The target is a bacterial DUF4286 family protein: MIIYEVNLTVNNSVAEQYEKWLTDHIREMLSFEGFISADWYEVEGSESNKSVWSIHYRLKNRESLENYFREHAQRMRQEGLRRFAGKFSAHRRILLQKENLAAEA

The starting binder is a nanobody, numbered sequentially along its chain: QVQLVQSGGGLVQAGGSLRLSCAASVRTVSVGTMGWYRQAPGKQRELVADIGRSGSTHYADSGKGRFTISRDNAKNTVYLQMNRLKPEDTAVYYCHAILDDPYGDSAWGQGTQVTVSS

Backbone model:
């Protein structure tokens, strides 16, 4: 299990427009081979003029993520940049599941 | 990491031409999409044109038919040829590059002023 984490800081002047666009963007991401699901989080404690979100894409395996980087990533990143240049930033991490620990039933 | 160094701006009369250049300095990764954006005083930064590593281009309407983007992959350099310039093209022009890496590292150039006199 791999999480591709995309952290977004978005100027509130465009946050509503960005959120609407991002919903469709995430759905396209989920159309790619090996993308299982996406969890979209709002990050508490952001500055008053910014919205901070974290999207966790769950992927089947490393090969699926590498295929996304080769085939789609440049275009997908460019779509946001073309629309919102200078109004957002992105920071990305790859999280490798170490364990899944659950509460006992 | 990527650093972008721009050149080629300046003052030109309406109807004139300018060619902007931007060279990317990279360590070990390839440069992916490169592009040009502009920002006039009091306005949002907006796309002018971008170009993928394979040469696939995209142009915003404001400069379509007058501006040509190109790149030299051996030099990691992107160019913007601007013809039939209008006073409305007056702005600071910024280049941008996205690396071909998992983290999508990118950078903006320092900006170059283009001023088109009427």
């Amino acid at each position: 299990m791999i999480i591709y984490e995309v952290n977004l800081t978005v100027n509130n002047s465009v946050a509503e427009q960005y959120e609407k666009w991002l919903t469709d963007h995430i759905r396209e991401m989920l159309s790619f081979e090996g993308f299982i699901s996406a969890d979209w989080y709002e990050v508490e404690g952001s500055e008053s003029n910014k919205s901070v979100w974290s999207i966790h894409y769950r992927l089947k395996n490393r090969e699926s993520l590498e295929n996304y980087f080769r085939e789609h990533a440049q275009r997908m990143r460019q779509e946001g940049l073309r629309r919102f240049a200078g109004k957002f930033s992105a920071h990305r991490r790859i999280l490798l599941q170490k364990e899944n620990l659950a509460a006992e039933a | 990491q990527v650093q972008l160094v721009q050149s080629g701006g300046g003052l030109v009369q309406a109807g004139g031409s300018l060619r902007l250049s931007c060279a990317a300095s990279v360590r070990t990764v390839s440069v992916g999409t490169m592009g040009w954006y502009r920002q006039a005083p009091g306005k949002q930064r907006e796309l002018v044109a971008d170009i993928g590593r394979s040469g696939s281009t995209h142009y915003a309407d404001s400069g379509k038919g007058r501006f040509t983007i190109s790149r030299d992959n051996a030099k990691n350099t992107v160019y913007l040829q601007m013809n039939r310039l209008k006073p409305e093209d007056t702005a600071v022009y910024y280049c941008h590059a996205i690396l071909d890496d998992p983290y999508g590292d990118s950078a903006w150039g320092q900006g170059t002023q283009v001023t088109v006199s009427s």

All structures and binding effects described here are computed predictions, not laboratory measurements.

What does H58N+P102E do, given that binder H58 rests against target R82, while P102 packs against target F69 and I94 and hydrogen-bonds through its backbone to R77? It is predicted to be severely damaging, so the starting design remains the reference. No reliable binding pose emerges. Glutamate may suit proline's hydrophobic neighbors poorly, but neither swap is tested alone.

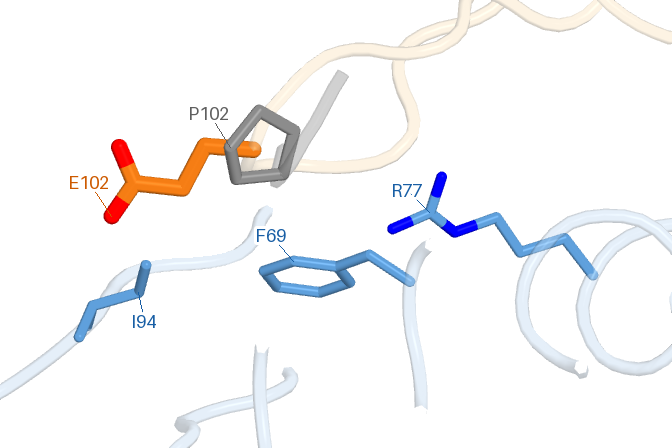
P102E overlaid on the earlier pose by target F69, R77 and I94, with the old side chain gray, the new orange and target residues blue. These views use one predicted model apiece and draw its polar contacts as dashes; a bond that most other predictions lack is treated as absent in the text.

How about G32S+L99F, where binder G32 grazes target Q74 and the L99 backbone hydrogen-bonds to it? This trial underperforms in silico and is dropped. The binder's placement becomes uncertain, leaving no contacts to explain why.

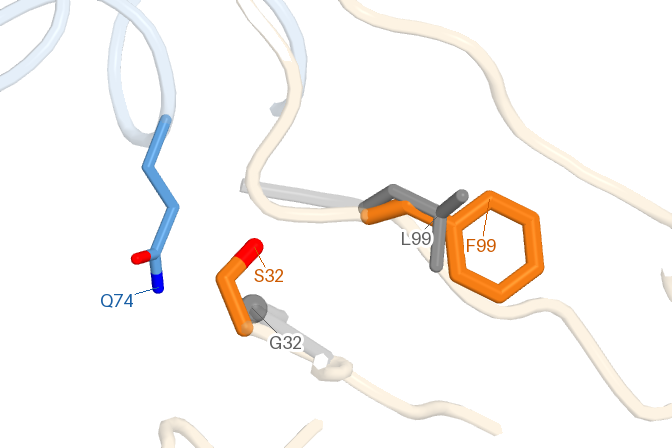
G32S and L99F with target Q74.

What follows from S30R+G52Y+D100Q, when only D100 of these binder residues has a steady contact, hydrogen-bonding to target Q74? The trio is computed to be favorable and becomes the reference. In CDR2, Y52 lies against target R75 and hydrogen-bonds to R82, while binder R30 stays free and Q100 only brushes Q74. Tyrosine's ring and hydroxyl plausibly supply the gain, though that swap is not isolated.

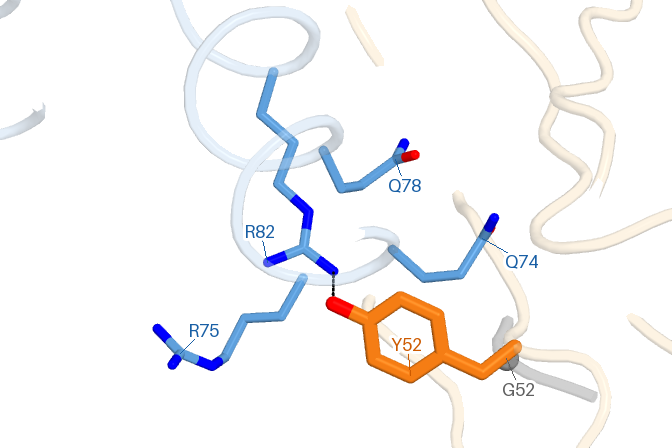
G52Y with target Q74, R75, Q78 and R82.

Does L99Q+G104Q matter, with binder L99 bonded to target Q74 and G104 skimming target R77 and R92? The pair is predicted to be tolerated, and the reference stands. Q99 keeps the backbone bond, which needs no particular side chain, and Q104 grazes R77. Three CDR3 backbone bonds disappear, perhaps offset by new contacts with target Q74 and R62.

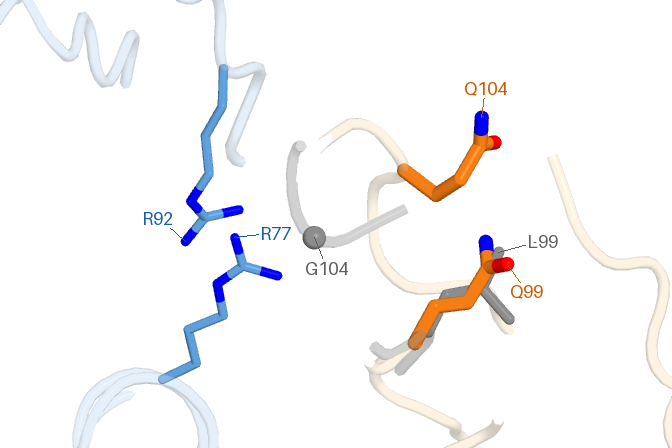
L99Q and G104Q with target R77 and R92.

And H96Y+L99I, where binder H96 leans on target L81 and L99 bonds to target Q74? It underperforms badly in silico and is discarded. No dependable pose is found; tyrosine might crowd L81, or branched isoleucine might distort the loop.

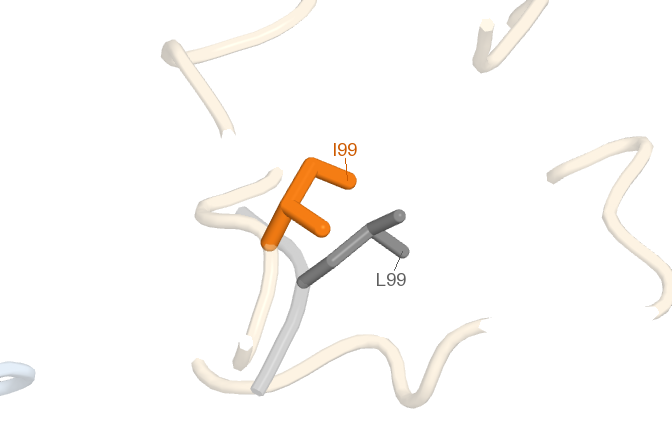
L99I, with no target residue near enough to draw.

What comes of L99R+Q100E, replacing the binder leucine bonded to target Q74 and the glutamine brushing it? The variant outperforms the reference in silico and replaces it. Both Q74 contacts persist, while binder R45 gains packing on target A85 and binder G104 a backbone bond to target R92; two contacts with target Q78 lapse. The new charges may act indirectly, through loop shape.

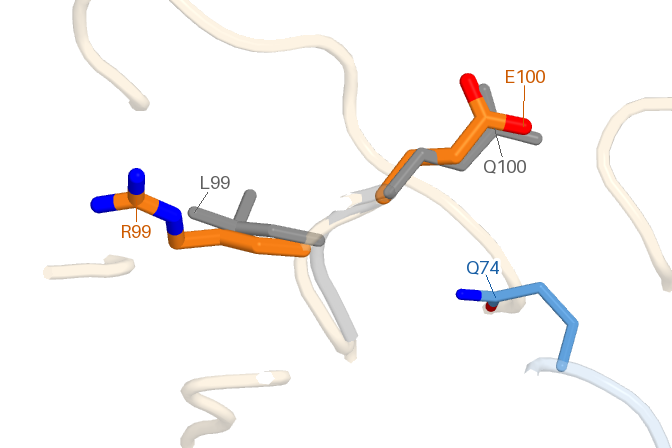
L99R and Q100E with target Q74.

How does I98F+E100Q+S106E fare, with binder I98 against target R77, E100 grazing target Q74 and S106 lacking a steady partner? It is computed to be unfavorable and is not kept. F98 adds packing on target L81, which E106 brushes, and Q100 still grazes Q74, but binder Y52 loses its packing on target Q78. Any of the swaps could be responsible.

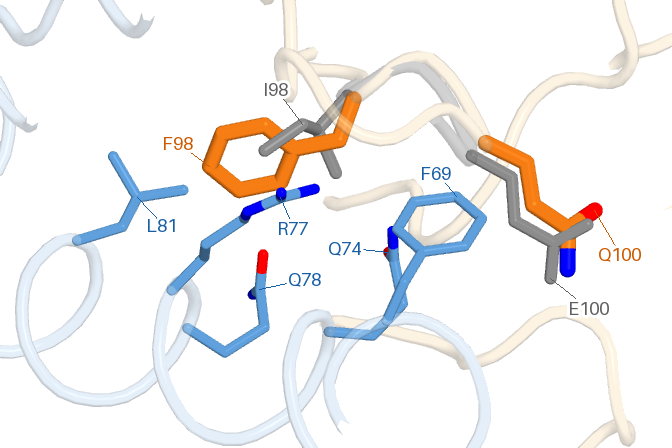
I98F and E100Q with target F69, Q74, R77, Q78 and L81.

What about V31I+T33S+R99G, where binder V31 is unengaged, T33 and R99 hydrogen-bond to target Q74, and T33 also rests on target Q78? These swaps are predicted to be tolerated, leaving the reference unchanged. I31 stays free, S33 keeps threonine's contacts and adds a bond to Q78, and even G99 retains the backbone bond. Serine's hydroxyl apparently substitutes for threonine's here.

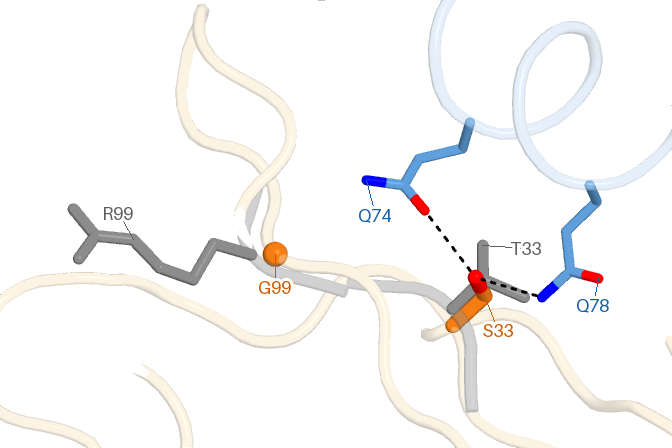
T33S and R99G with target Q74 and Q78.

Where does R99L+S106E lead, given binder R99's backbone bond to target Q74 and no lasting contact at S106? It is predicted to be damaging and is set aside. L99 keeps the bond and E106 skims target L81, but binder R45, Y52 and P102 each lose a packing contact. Both trials containing S106E fall behind, casting suspicion on it without isolating it.

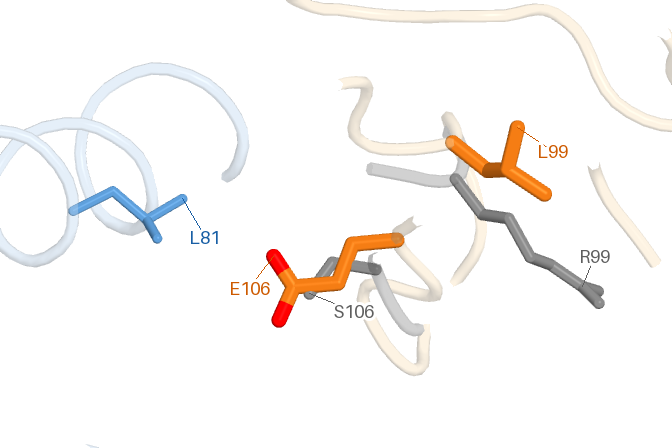
R99L and S106E with target L81.

What happens with I98F+D105R, when binder I98 packs against target R77 and D105 has no steady partner? This pair is predicted to be advantageous and becomes the reference. F98 spans target R77, Q78 and L81, while R105 remains free. The broad ring may cover the helix more fully, although the charge reversal could also contribute.

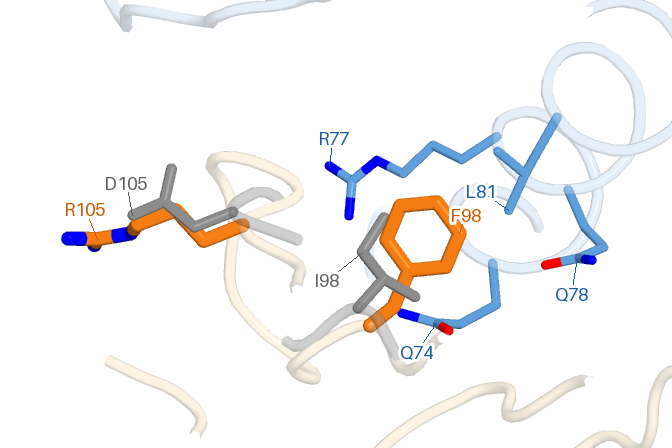
I98F and D105R with target Q74, R77, Q78 and L81.

How does the binder take H96W+F98S+Y103D, where H96 meets target L81, F98 covers target R77, Q78 and L81, and Y103 contacts target R92 and I94? The result is computed to be unfavorable, so the reference holds. W96 packs against Q78 and L81, but S98 disengages, and D103 bonds to R92 without packing on I94. Losing two aromatic rings probably outweighs gaining a larger one.

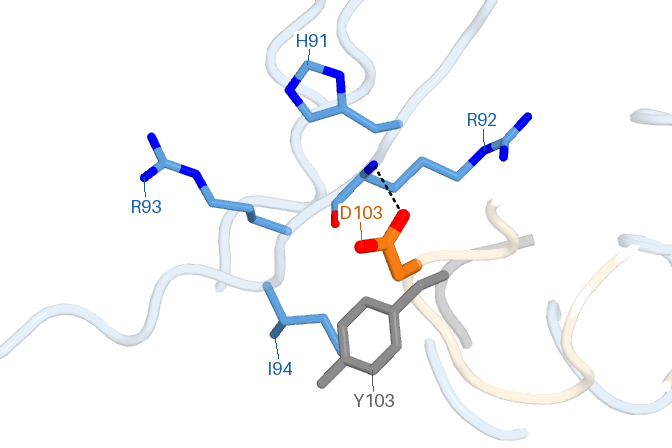
Y103D with target H91, R92, R93 and I94.

What of D50Y+R99Q, given that binder D50 salt-bridges target R82 and hydrogen-bonds to Q78, while R99 bonds to target Q74? It is computed to be strongly unfavorable and is dropped. Y50 merely packs against Q78, Q99 only grazes Q74, and binder Y52 and H58 also lose their R82 contacts. Since Q99 appears in an earlier tolerated trial, replacing the aspartate is the likelier cause.

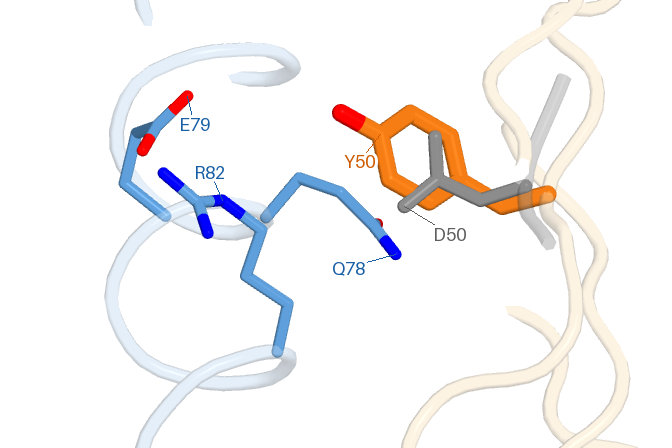
D50Y with target Q78, E79 and R82.

How does D50H+F98Q compare, changing that same binder aspartate and the ring over target R77, Q78 and L81? It underperforms the reference by a wide margin in silico and is not kept. Both new residues hydrogen-bond to Q78, yet L81 loses the ring, and target R82 again loses its salt bridge and its contacts with binder Y52 and H58. The negative charge seems to organize that cluster.

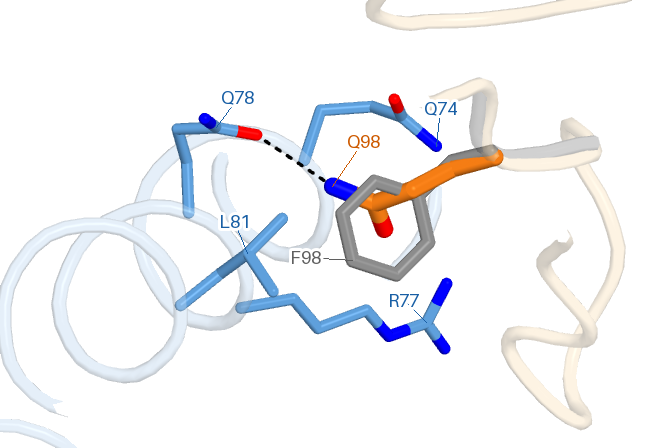
F98Q with target Q74, R77, Q78 and L81.

What does T33S+E100S change, with binder T33 bonded twice to target Q74 and E100 brushing it? The combination is predicted to be damaging, and the reference stays. The S33 side chain bonds to target Q78 instead, S100 makes no steady contact, and binder R99 loses its Q74 bond. Because T33S is tolerated in other company, E100S or the pairing may be responsible.

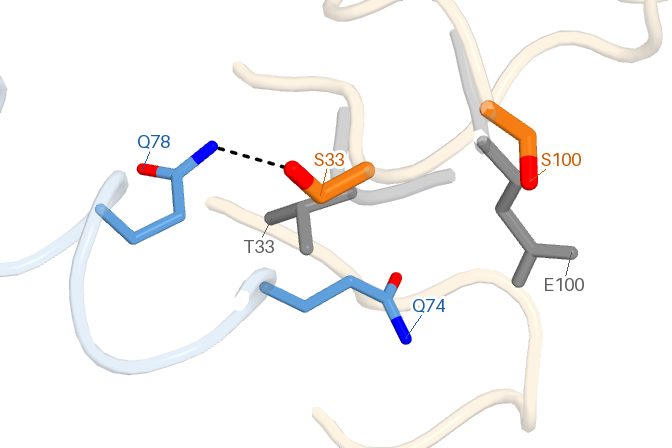
T33S and E100S with target Q74 and Q78.

And F98I+E100D, shrinking the binder side chains that cover target R77, Q78 and L81 and graze Q74? The effect is computed to be neutral, and the reference is retained. I98 packs only against R77, while D100 skims target F69 and Q74. A regained backbone bond from binder G104 to target R92 may compensate, so the ring appears dispensable here.

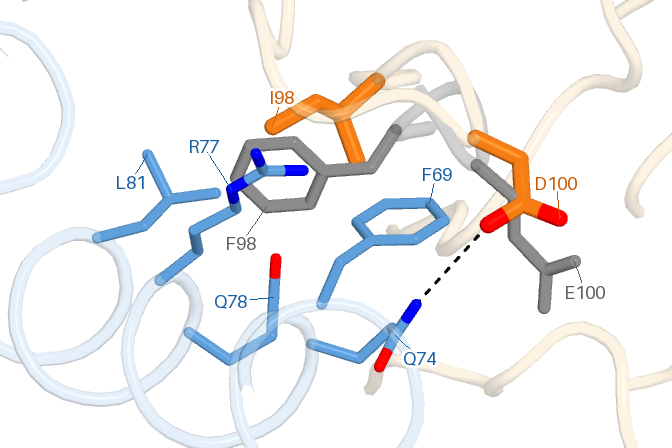
F98I and E100D with target F69, Q74, R77, Q78 and L81.

What results from Y52D+F98A, when binder Y52 contacts target Q74, R75 and R82, and F98 lies along the same helix? The variant underperforms in silico and is discarded. D52 has no steady partner and A98 scarcely reaches Q74, suggesting that both are too short to replace the lost packing.

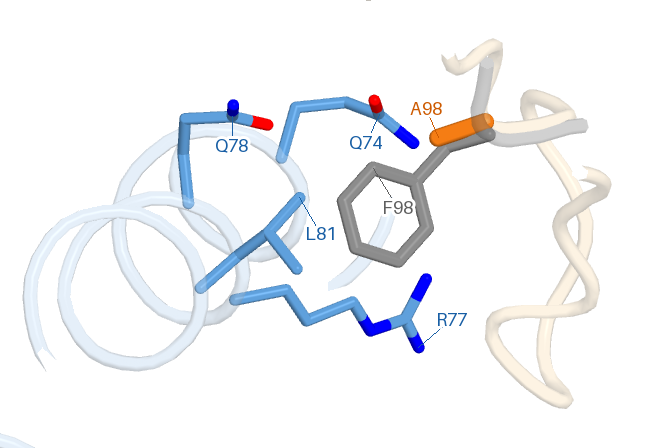
F98A with target Q74, R77, Q78 and L81.

The best design carries S30R+G52Y+I98F+L99R+D100E+D105R and far outperforms the start in silico, with a confidently predicted interface: QVQLVQSGGGLVQAGGSLRLSCAASVRTVRVGTMGWYRQAPGKQRELVADIYRSGSTHYADSGKGRFTISRDNAKNTVYLQMNRLKPEDTAVYYCHAFREDPYGRSAWGQGTQVTVSS

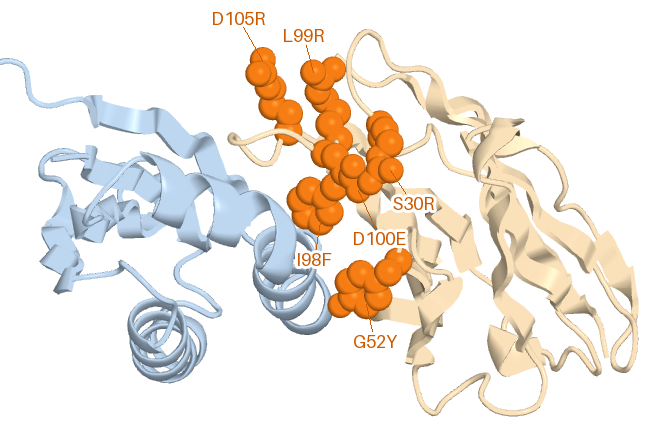
The final complex, with the target pale blue, the binder pale orange and side chains that differ from the start as orange spheres.

What, then, does this target want? The predictions favor a binder that grips the target helix from Q74 to R82. On the binder, that means aspartate at 50 for the salt bridge, tyrosine at 52, a small hydroxyl side chain at 33, and phenylalanine or isoleucine at 98. Binder Y37, H96 and W108 cover target L81, while binder P102 and Y103 offer rings to target F69 and I94. Binder position 99 bonds through its backbone and accepts several side chains, with R99 beside E100 a favored pairing.

Although every trial combines swaps, the predictions argue most against replacing binder D50, and against H58N+P102E and H96Y+L99I. They also disfavor S106E and small or polar residues at 98.